Substitutions in a minibinder against an Rrf2 family regulator

The target was an Rrf2 family transcriptional regulator from Ignavibacteria.

Target sequence: MFRVLRMRRNSFISREQDYALRMTAFLAGLPKGEFISVPKLAEKLFISQKFASRIIHKLKKTNITDSIQGKYGGVFLKADPKKLSMYDVLNTIGFKVKFNDCLKENFVCELMFGCKFHSFWINEEKLLIDKLKSQKFSDYILQEQNN

Starting binder sequence: MTVEEMIAIVREMVRANKGRSNFFPWLFVGDLASQLDPAGRSRLFFARFKAQHEARRANPDDDDDDDDDDDDDDDDQ

Predicted starting complex, target first:
């Protein structure tokens, strides 16, 4: 209990994962055919350029984003925001959810097949993952505000 | 609850937490924000982003440097 309360983890996602969701949600809101430079994207989302560049590289590697070269180039969302889920982006940035140690790969527990706690945590993990897969970026578009 | 009231709450929670957490889970905000139009949802998220940035600058000793794994030459860990 004390370790969980002391670890300064007030959410289940990392800083890099949060930033990836921000960048993806903003790119999903760009008009078709438009793109934005990585420095400007980072500035608008309050992300360091170093973080933004690293994240965009990972998102490009999994074909979520793509880039246009040149002075007036930038990045854009390559994936369809109606099909792209929060899970797709989080997984690209190394998201792992295991609620209990006995659910981790390579862990063997003698009570695993009859343990009610094991079955409960498997079901909760699946519910969370299914929820994240159901959340599409077409529903999370960020629009820049001029007010 | 109005978007202005939500923004005020988010600003205070982020300030009190010194910007240390990704506290505002996207699923939770998504559920609350489902009653807001896209502009209202955007205002809420940008207010969180800005508040977090400001809190981190005001509390550099509590910055999330411990969570910044990109400063290491990572060997594909």
């Amino acid at each position: 209990m004390f370790r969980v309360l002391r670890m300064r983890r007030n959410s289940f996602i990392s800083r890099e994962q949060d930033y990836a969701l921000r960048m993806t949600a903003f790119l999903a809101g760009l008009p078709k055919g438009e793109f934005i430079s990585v420095p400007k994207l980072a500035e608008k989302l309050f992300i360091s350029q170093k973080f933004a560049s690293r994240i965009i590289h990972k998102l490009k590697k999994t074909n979520i984003t793509d880039s246009i070269q040149g002075k007036y180039g930038g990045v854009f969302l390559k994936a369809d925001p109606k099909k792209l889920s929060m899970y797709d982006v989080l997984n690209t940035i190394g998201f792992k959810v295991k609620f209990n140690d006995c659910l981790k790969e390579n862990f063997v527990c003698e009570l695993m097949f009859g343990c009610k706690f094991h079955s409960f945590w498997i079901n909760e993990e699946k519910l969370l993952i299914d929820k994240l897969k159901s959340q599409k970026f077409s529903d999370y578009i960020l629009q820049e505000q001029n007010n | 609850m109005t978007v202005e009231e939500m923004i005020a709450i988010v600003r205070e929670m982020v300030r009190a937490n010194k910007g240390r957490s990704n506290f505002f889970p996207w699923l939770f905000v998504g559920d609350l924000a489902s009653q807001l139009d896209p502009a209202g949802r955007s205002r809420l998220f940008f207010a969180r982003f800005k508040a977090q940035h400001e809190a981190r600058r005001a509390n550099p000793d509590d910055d999330d440097d411990d969570d910044d794994d990109d400063d290491d030459d990572d060997d594909d860990q």

All structures and binding outcomes here were computed, and none was measured experimentally.

Trial 1 made K50I+D66W in the starting binder, where K50 in helix 3 lay against target F46 and loop residue D66 formed a salt bridge with target R8. With this pair included, the binder was predicted to fall far short of the starting design, which stayed the running best. The variant could not be placed reliably on the target, leaving the cause unclear.

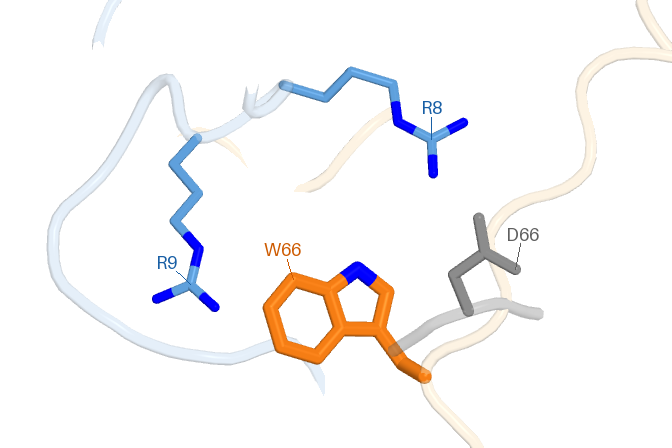
D66W overlaid on the earlier pose near target R8 and R9, with the old side chain gray, the new one orange and target residues blue. Here and below, any dashes link polar atoms that lie close in one sampled model; the discussion ignores those that don't recur across predictions.

Trial 2 made F23I+L27F in helix 2. Binder F23 had only grazed target S11, and L27 had rested on target K131. According to the prediction, the variant bound far better than the running best, and both substitutions were kept. I23 packed against target I13 and L132, while F27 reached target L128 and L132 as well as K131. Binder S21 and Q52 also gained hydrogen bonds to target D18. Better coverage of a hydrophobic patch probably explained the gain, though neither substitution was tested alone.

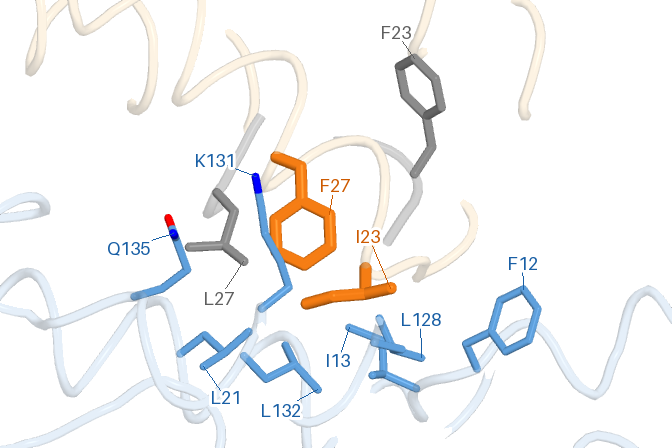
F23I+L27F near target I13, L128, K131 and L132, with the old binder overlaid on the new pose.

Trial 3 made R43Y+Q52N+D65N. Binder Q52 had hydrogen-bonded to target D18 and R22, while R43 and D65 had brushed target Q145 and R9, respectively. Carrying these substitutions, the binder was impaired in predicted binding relative to the running best, and they were dropped. The shorter N52 bonded only to R22. Binder S21 also lost contact with target D18, and binder R56 lost its hydrogen bond to target Y19. The contacts did not settle which loss mattered.

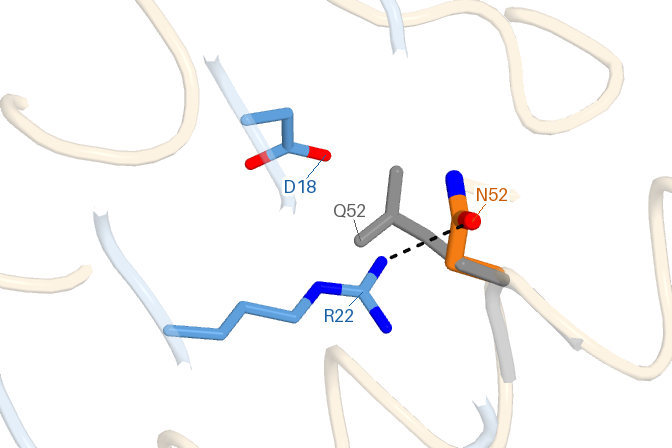
Q52N beside target D18 and R22.

Trial 4 made S42T+F46L+Q52M in helix 3. Binder S42 had hydrogen-bonded to the backbone of target Q143, binder F46 had contacted target F26, L45 and Q145, and Q52 had bonded to target D18 and R22. With all three included, the binder was expected to outbind the running best, and it took that place. T42 kept the backbone bond, but L46 and M52 made only faint contact, and binder R48 lost its salt bridge to target D18. These changes did not explain the improvement.

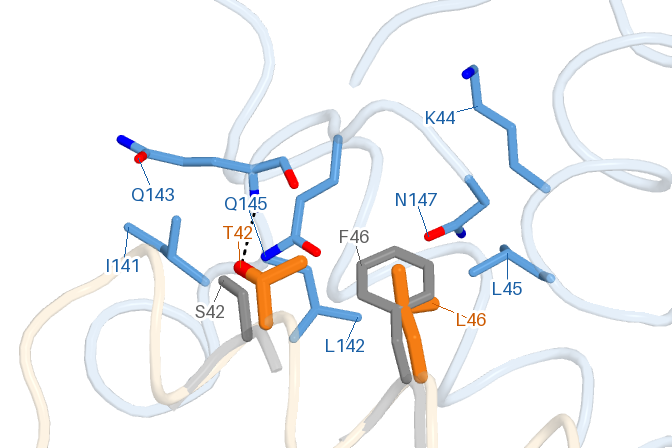
F46L and S42T near target K44, L45, L142 and Q143.

Trial 5 made S21E+P38T+F49Q+D67W. Binder S21 had touched target D18, P38 target Q143, and F49 target R22 and L45, while D67 had skimmed target R15 and F51. The prediction had this variant binding far worse than the running best, so it was set aside. No dependable bound arrangement emerged. A negative charge beside target D18 and the loss of the ring at binder position 49 were both plausible causes.

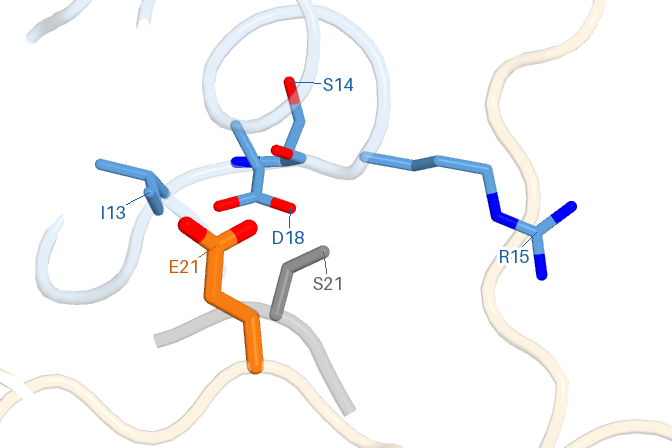
S21E overlaid on the earlier pose near target I13, S14, R15 and D18.

Trial 6 made F45A+F49A+K50R. In helix 3, F45 had packed against target Y140 and L142, F49 against target R22 and L45, and K50 against target F46. Carrying this set, the binder was greatly impaired in modeled binding, and the running best stood. Its position on the target was uncertain. Cutting both phenylalanines back to alanine probably removed much of the helix's nonpolar binding surface, although K50R may have contributed.

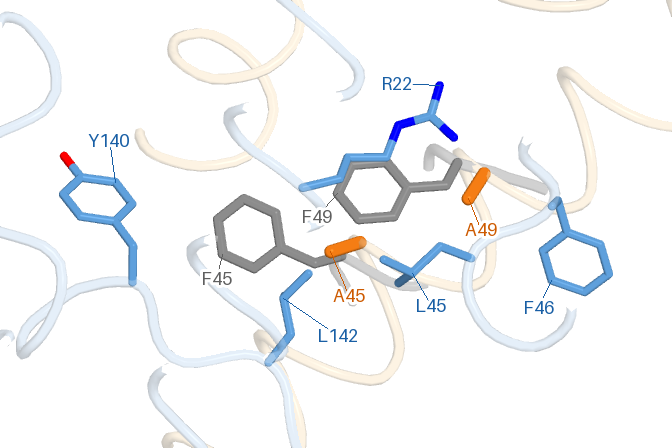
F49A and F45A near target R22, L45, Y140 and L142.

Trial 7 made S21N+I23F+T42S+K50E. Binder S21 had contacted target D18, I23 target I13 and L132, T42 target Q143, and K50 target F46. With these included, the binder was predicted to underperform the running best by a wide margin, and none was kept. The binder shifted, and F23 only grazed target F12 and I13, without reaching L132. N21 added a hydrogen bond to the backbone of target S14, while S42 and E50 kept the old partners. The lost packing suggested that isoleucine fitted position 23 better than a bulky ring, though that change was not isolated.

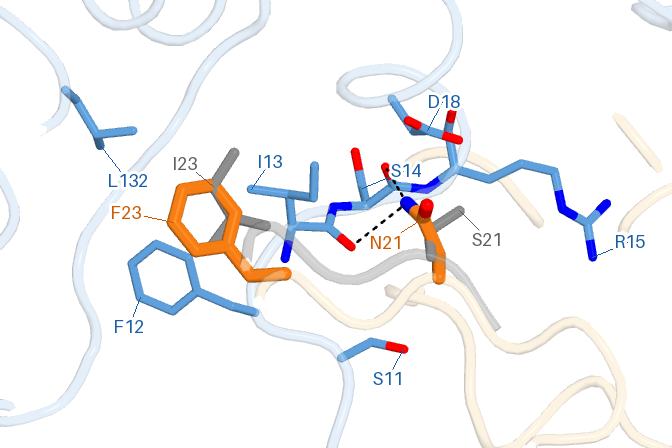
S21N and I23F near target F12, I13, S14, D18 and L132.

Trial 8 made S21L+D66W, both in binder loops. S21 had lain against target D18, and D66 by now formed a salt bridge with target R15. According to the prediction, the variant bound far worse than the running best and was discarded. It had no reliable placement. Large hydrophobic side chains may have been a poor match for these charged neighbors.

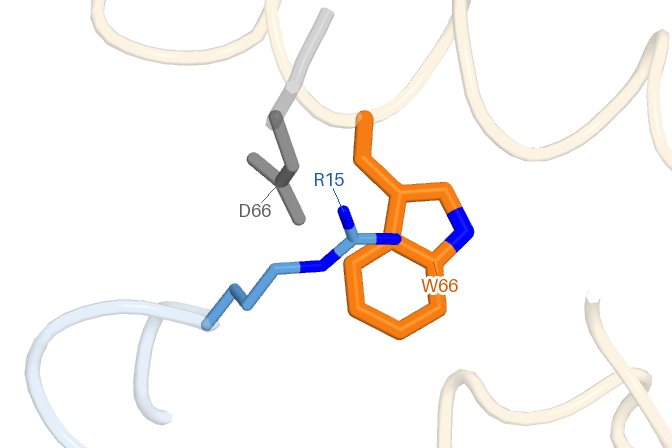
D66W overlaid on the earlier pose beside target R15.

Trial 9 made N22T+F27L+F49Y+D67S. Binder F27 had covered target L128, K131, L132 and Q135. N22 had touched target F12, F49 target R22 and L45, and D67, faintly, target R15 and F51. Carrying these substitutions, the binder was much weaker in computed binding than the running best, which was retained. In a shifted pose, L27 lost both target leucines, T22 moved to target S11, Y49 added target F46, and S67 had no lasting contact. Uncovering the leucines was a likely contributor, consistent with trial 2.

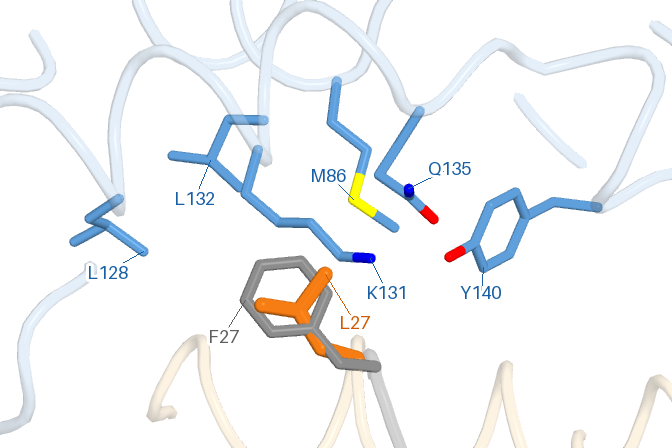
F27L near target L128, K131, L132 and Q135.

Trial 10 made W26F+D69N. Binder W26 in helix 2 had hydrogen-bonded to target D18 and packed among target L21, R22, M86 and Y140, whereas D69 had just reached target R54. With the pair included, the binder was expected to trail the running best by far, and the pair was dropped. The pose moved, F26 kept only M86 and Y140, and N69 made no stable contact. Phenylalanine is smaller than tryptophan and lacks its ring NH, so it probably could neither fill the site nor satisfy D18.

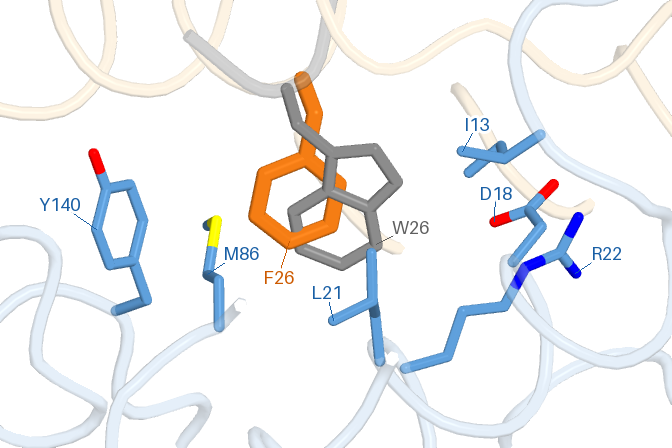
W26F among target D18, L21, R22, M86 and Y140.

Trial 11 made S21P+P25L+P38A+D69A. Binder S21 had contacted target D18 and P38 target Q143, while D69 had grazed target R54 and P25 had no consistent partner. According to the prediction, the variant bound better than the running best, and all four substitutions were carried forward. P21 lay across target I13, S14, R15 and D18, A38 stayed on Q143, and neither L25 nor A69 held a contact. Salt bridges formed from binder R48 to target D18 and from binder D65 to target R15. Proline may have helped by broadening the contact and stiffening the loop, but removing a proline from helix 2 could also have counted.

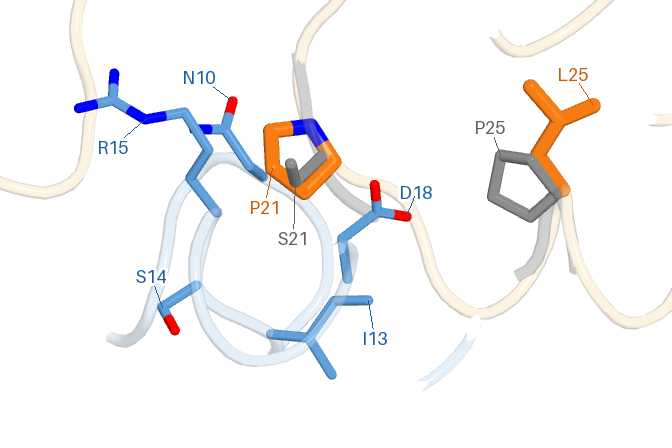
S21P and P25L shown with target I13, S14, R15 and D18.

Trial 12 made L46V+F49L+D63N. Binder F49 had rested on target R22 and L45, while L46 had lightly touched target K44, L45 and F46, and D63 had brushed target R15. Carrying this set, the binder was impaired in predicted binding, so the running best remained. L49 kept the old partners and added target F46, V46 grazed target Q145, and N63 changed little. Elsewhere, binder F45 left target Y140 and binder R48 lost its salt bridge. The smaller side chains may have altered how helix 3 sat.

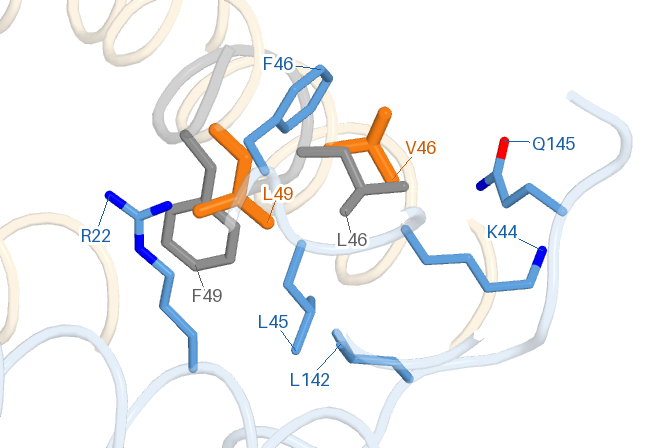
F49L and L46V near target R22, L45, F46 and Q145.

Trial 13 made P21D+T42S. Binder P21 had spanned target I13, S14, R15 and D18, and T42 had bonded to the backbone of target Q143. With both included, the binder was predicted to underperform the running best, and neither was adopted. S42 kept its bond, but binder R41 lost one to the backbone of target I141. D21 gained hydrogen bonds with target S11 and R15 but put its negative charge near target D18, a repulsion that may have outweighed them.

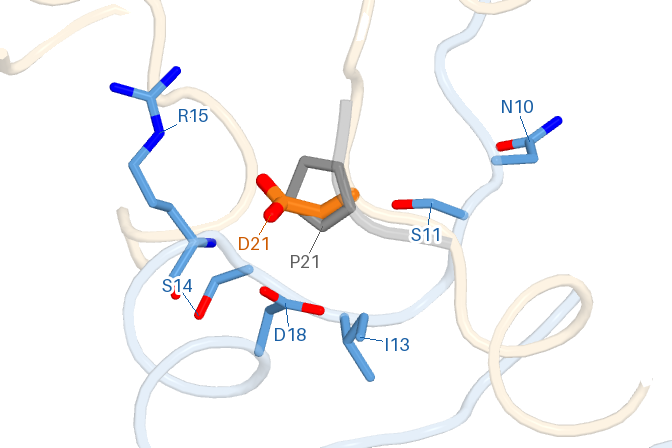
P21D near target S11, S14, R15 and D18.

Trial 14 made P21N+R56V+D62E. Binder P21 had contacted target I13 to R15 and D18, R56 had lain against target R15 despite their like charges, and D62 had no regular partner. In the prediction, the variant bound far worse than the running best and was set aside. No trustworthy pose was found. Losing the packing of proline, arginine or both may have been responsible.

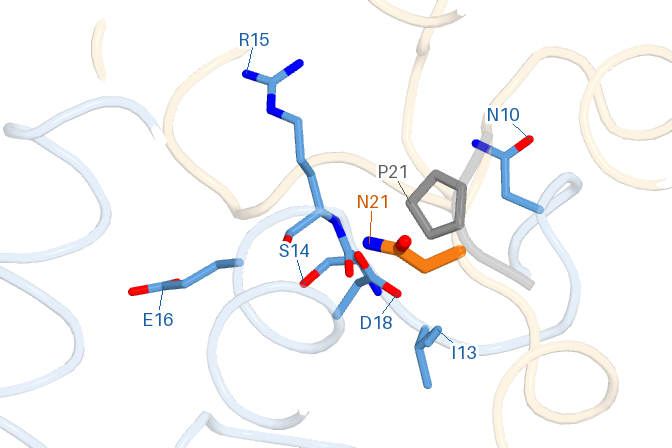
P21N overlaid on the earlier pose near target I13, S14, R15 and D18.

Trial 15 made A38P+D64A+D65A. Binder A38 had touched target Q143, D65 had formed a salt bridge with target R15, and D64 had no persistent contact. Carrying these substitutions, the binder was essentially unchanged in predicted binding, and the running best was retained. P38 only brushed Q143, and neither new alanine engaged the target. This suggested that the D65 salt bridge was dispensable and that P38A had not driven the gain in trial 11.

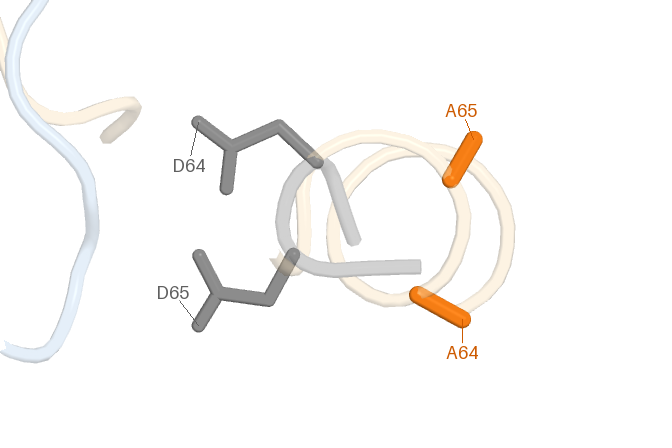
D65A and D64A, with the old binder overlaid on the new pose and no target residue close enough to draw.

Trial 16 made F27S+K50L. Binder F27 had packed against target M86, L128, K131, L132 and Q135, and K50 against target F46. With this pair included, the binder was expected to bind far more weakly than the running best, and the pair was dropped. The variant could not be positioned with confidence. A small polar serine probably left the hydrophobic patch uncovered, though K50L could have shared the blame.

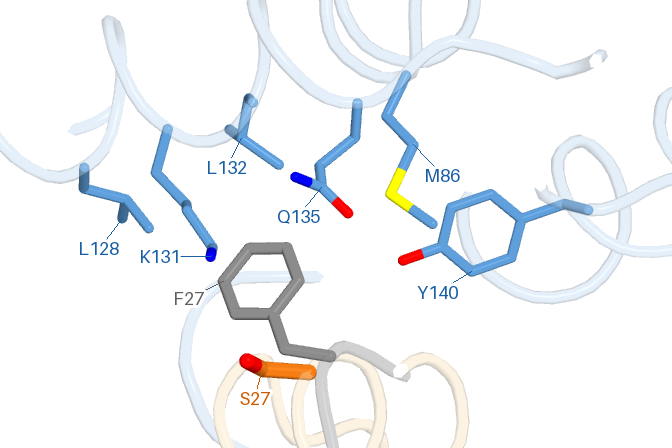
F27S overlaid on the earlier pose near target M86, L128, K131, L132 and Q135.

The best design overall came from trial 11 and carried S21P+F23I+P25L+L27F+P38A+S42T+F46L+Q52M+D69A. It was predicted to bind far better than the starting design, with a confidently modeled interface.

Final binder sequence: MTVEEMIAIVREMVRANKGRPNIFLWFFVGDLASQLDAAGRTRLFLARFKAMHEARRANPDDDDDDDDADDDDDDDQ

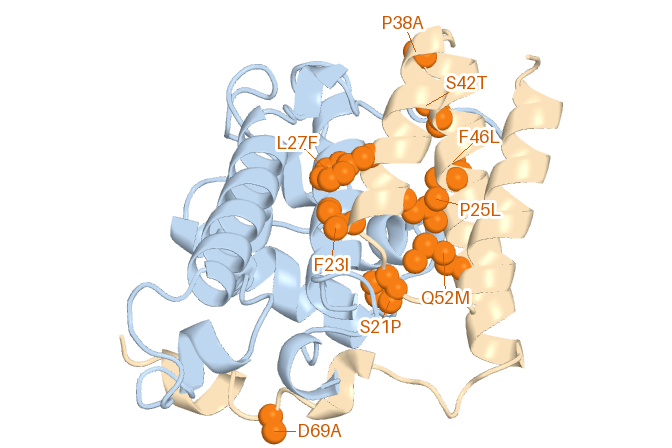
The final complex, with the target pale blue, the binder pale orange and side chains that differ from the start as orange spheres.

The predictions favored a largely hydrophobic interface, although every trial combined substitutions, so preferences at single positions remained inferences. On binder helix 2, they favored isoleucine at 23 against target I13 and L132, tryptophan at 26 for both packing and a hydrogen bond to target D18, and phenylalanine at 27 over target L128 and L132. Proline suited loop position 21, beside target I13 to D18. On helix 3, they favored threonine at 42 bonding to the backbone of target Q143, phenylalanine at 45 on target Y140 and L142, phenylalanine at 49 on target R22 and L45, and lysine at 50 on target F46.

The predictions disfavored variants that shrank the binder's aromatic residues at 26, 27, 45 or 49, placed an acid at 21 near target D18, replaced K50, or put tryptophan at 66. By contrast, the hydrogen bonds of binder Q52 and the salt bridge of binder D65 could be lost without a net cost in predicted binding.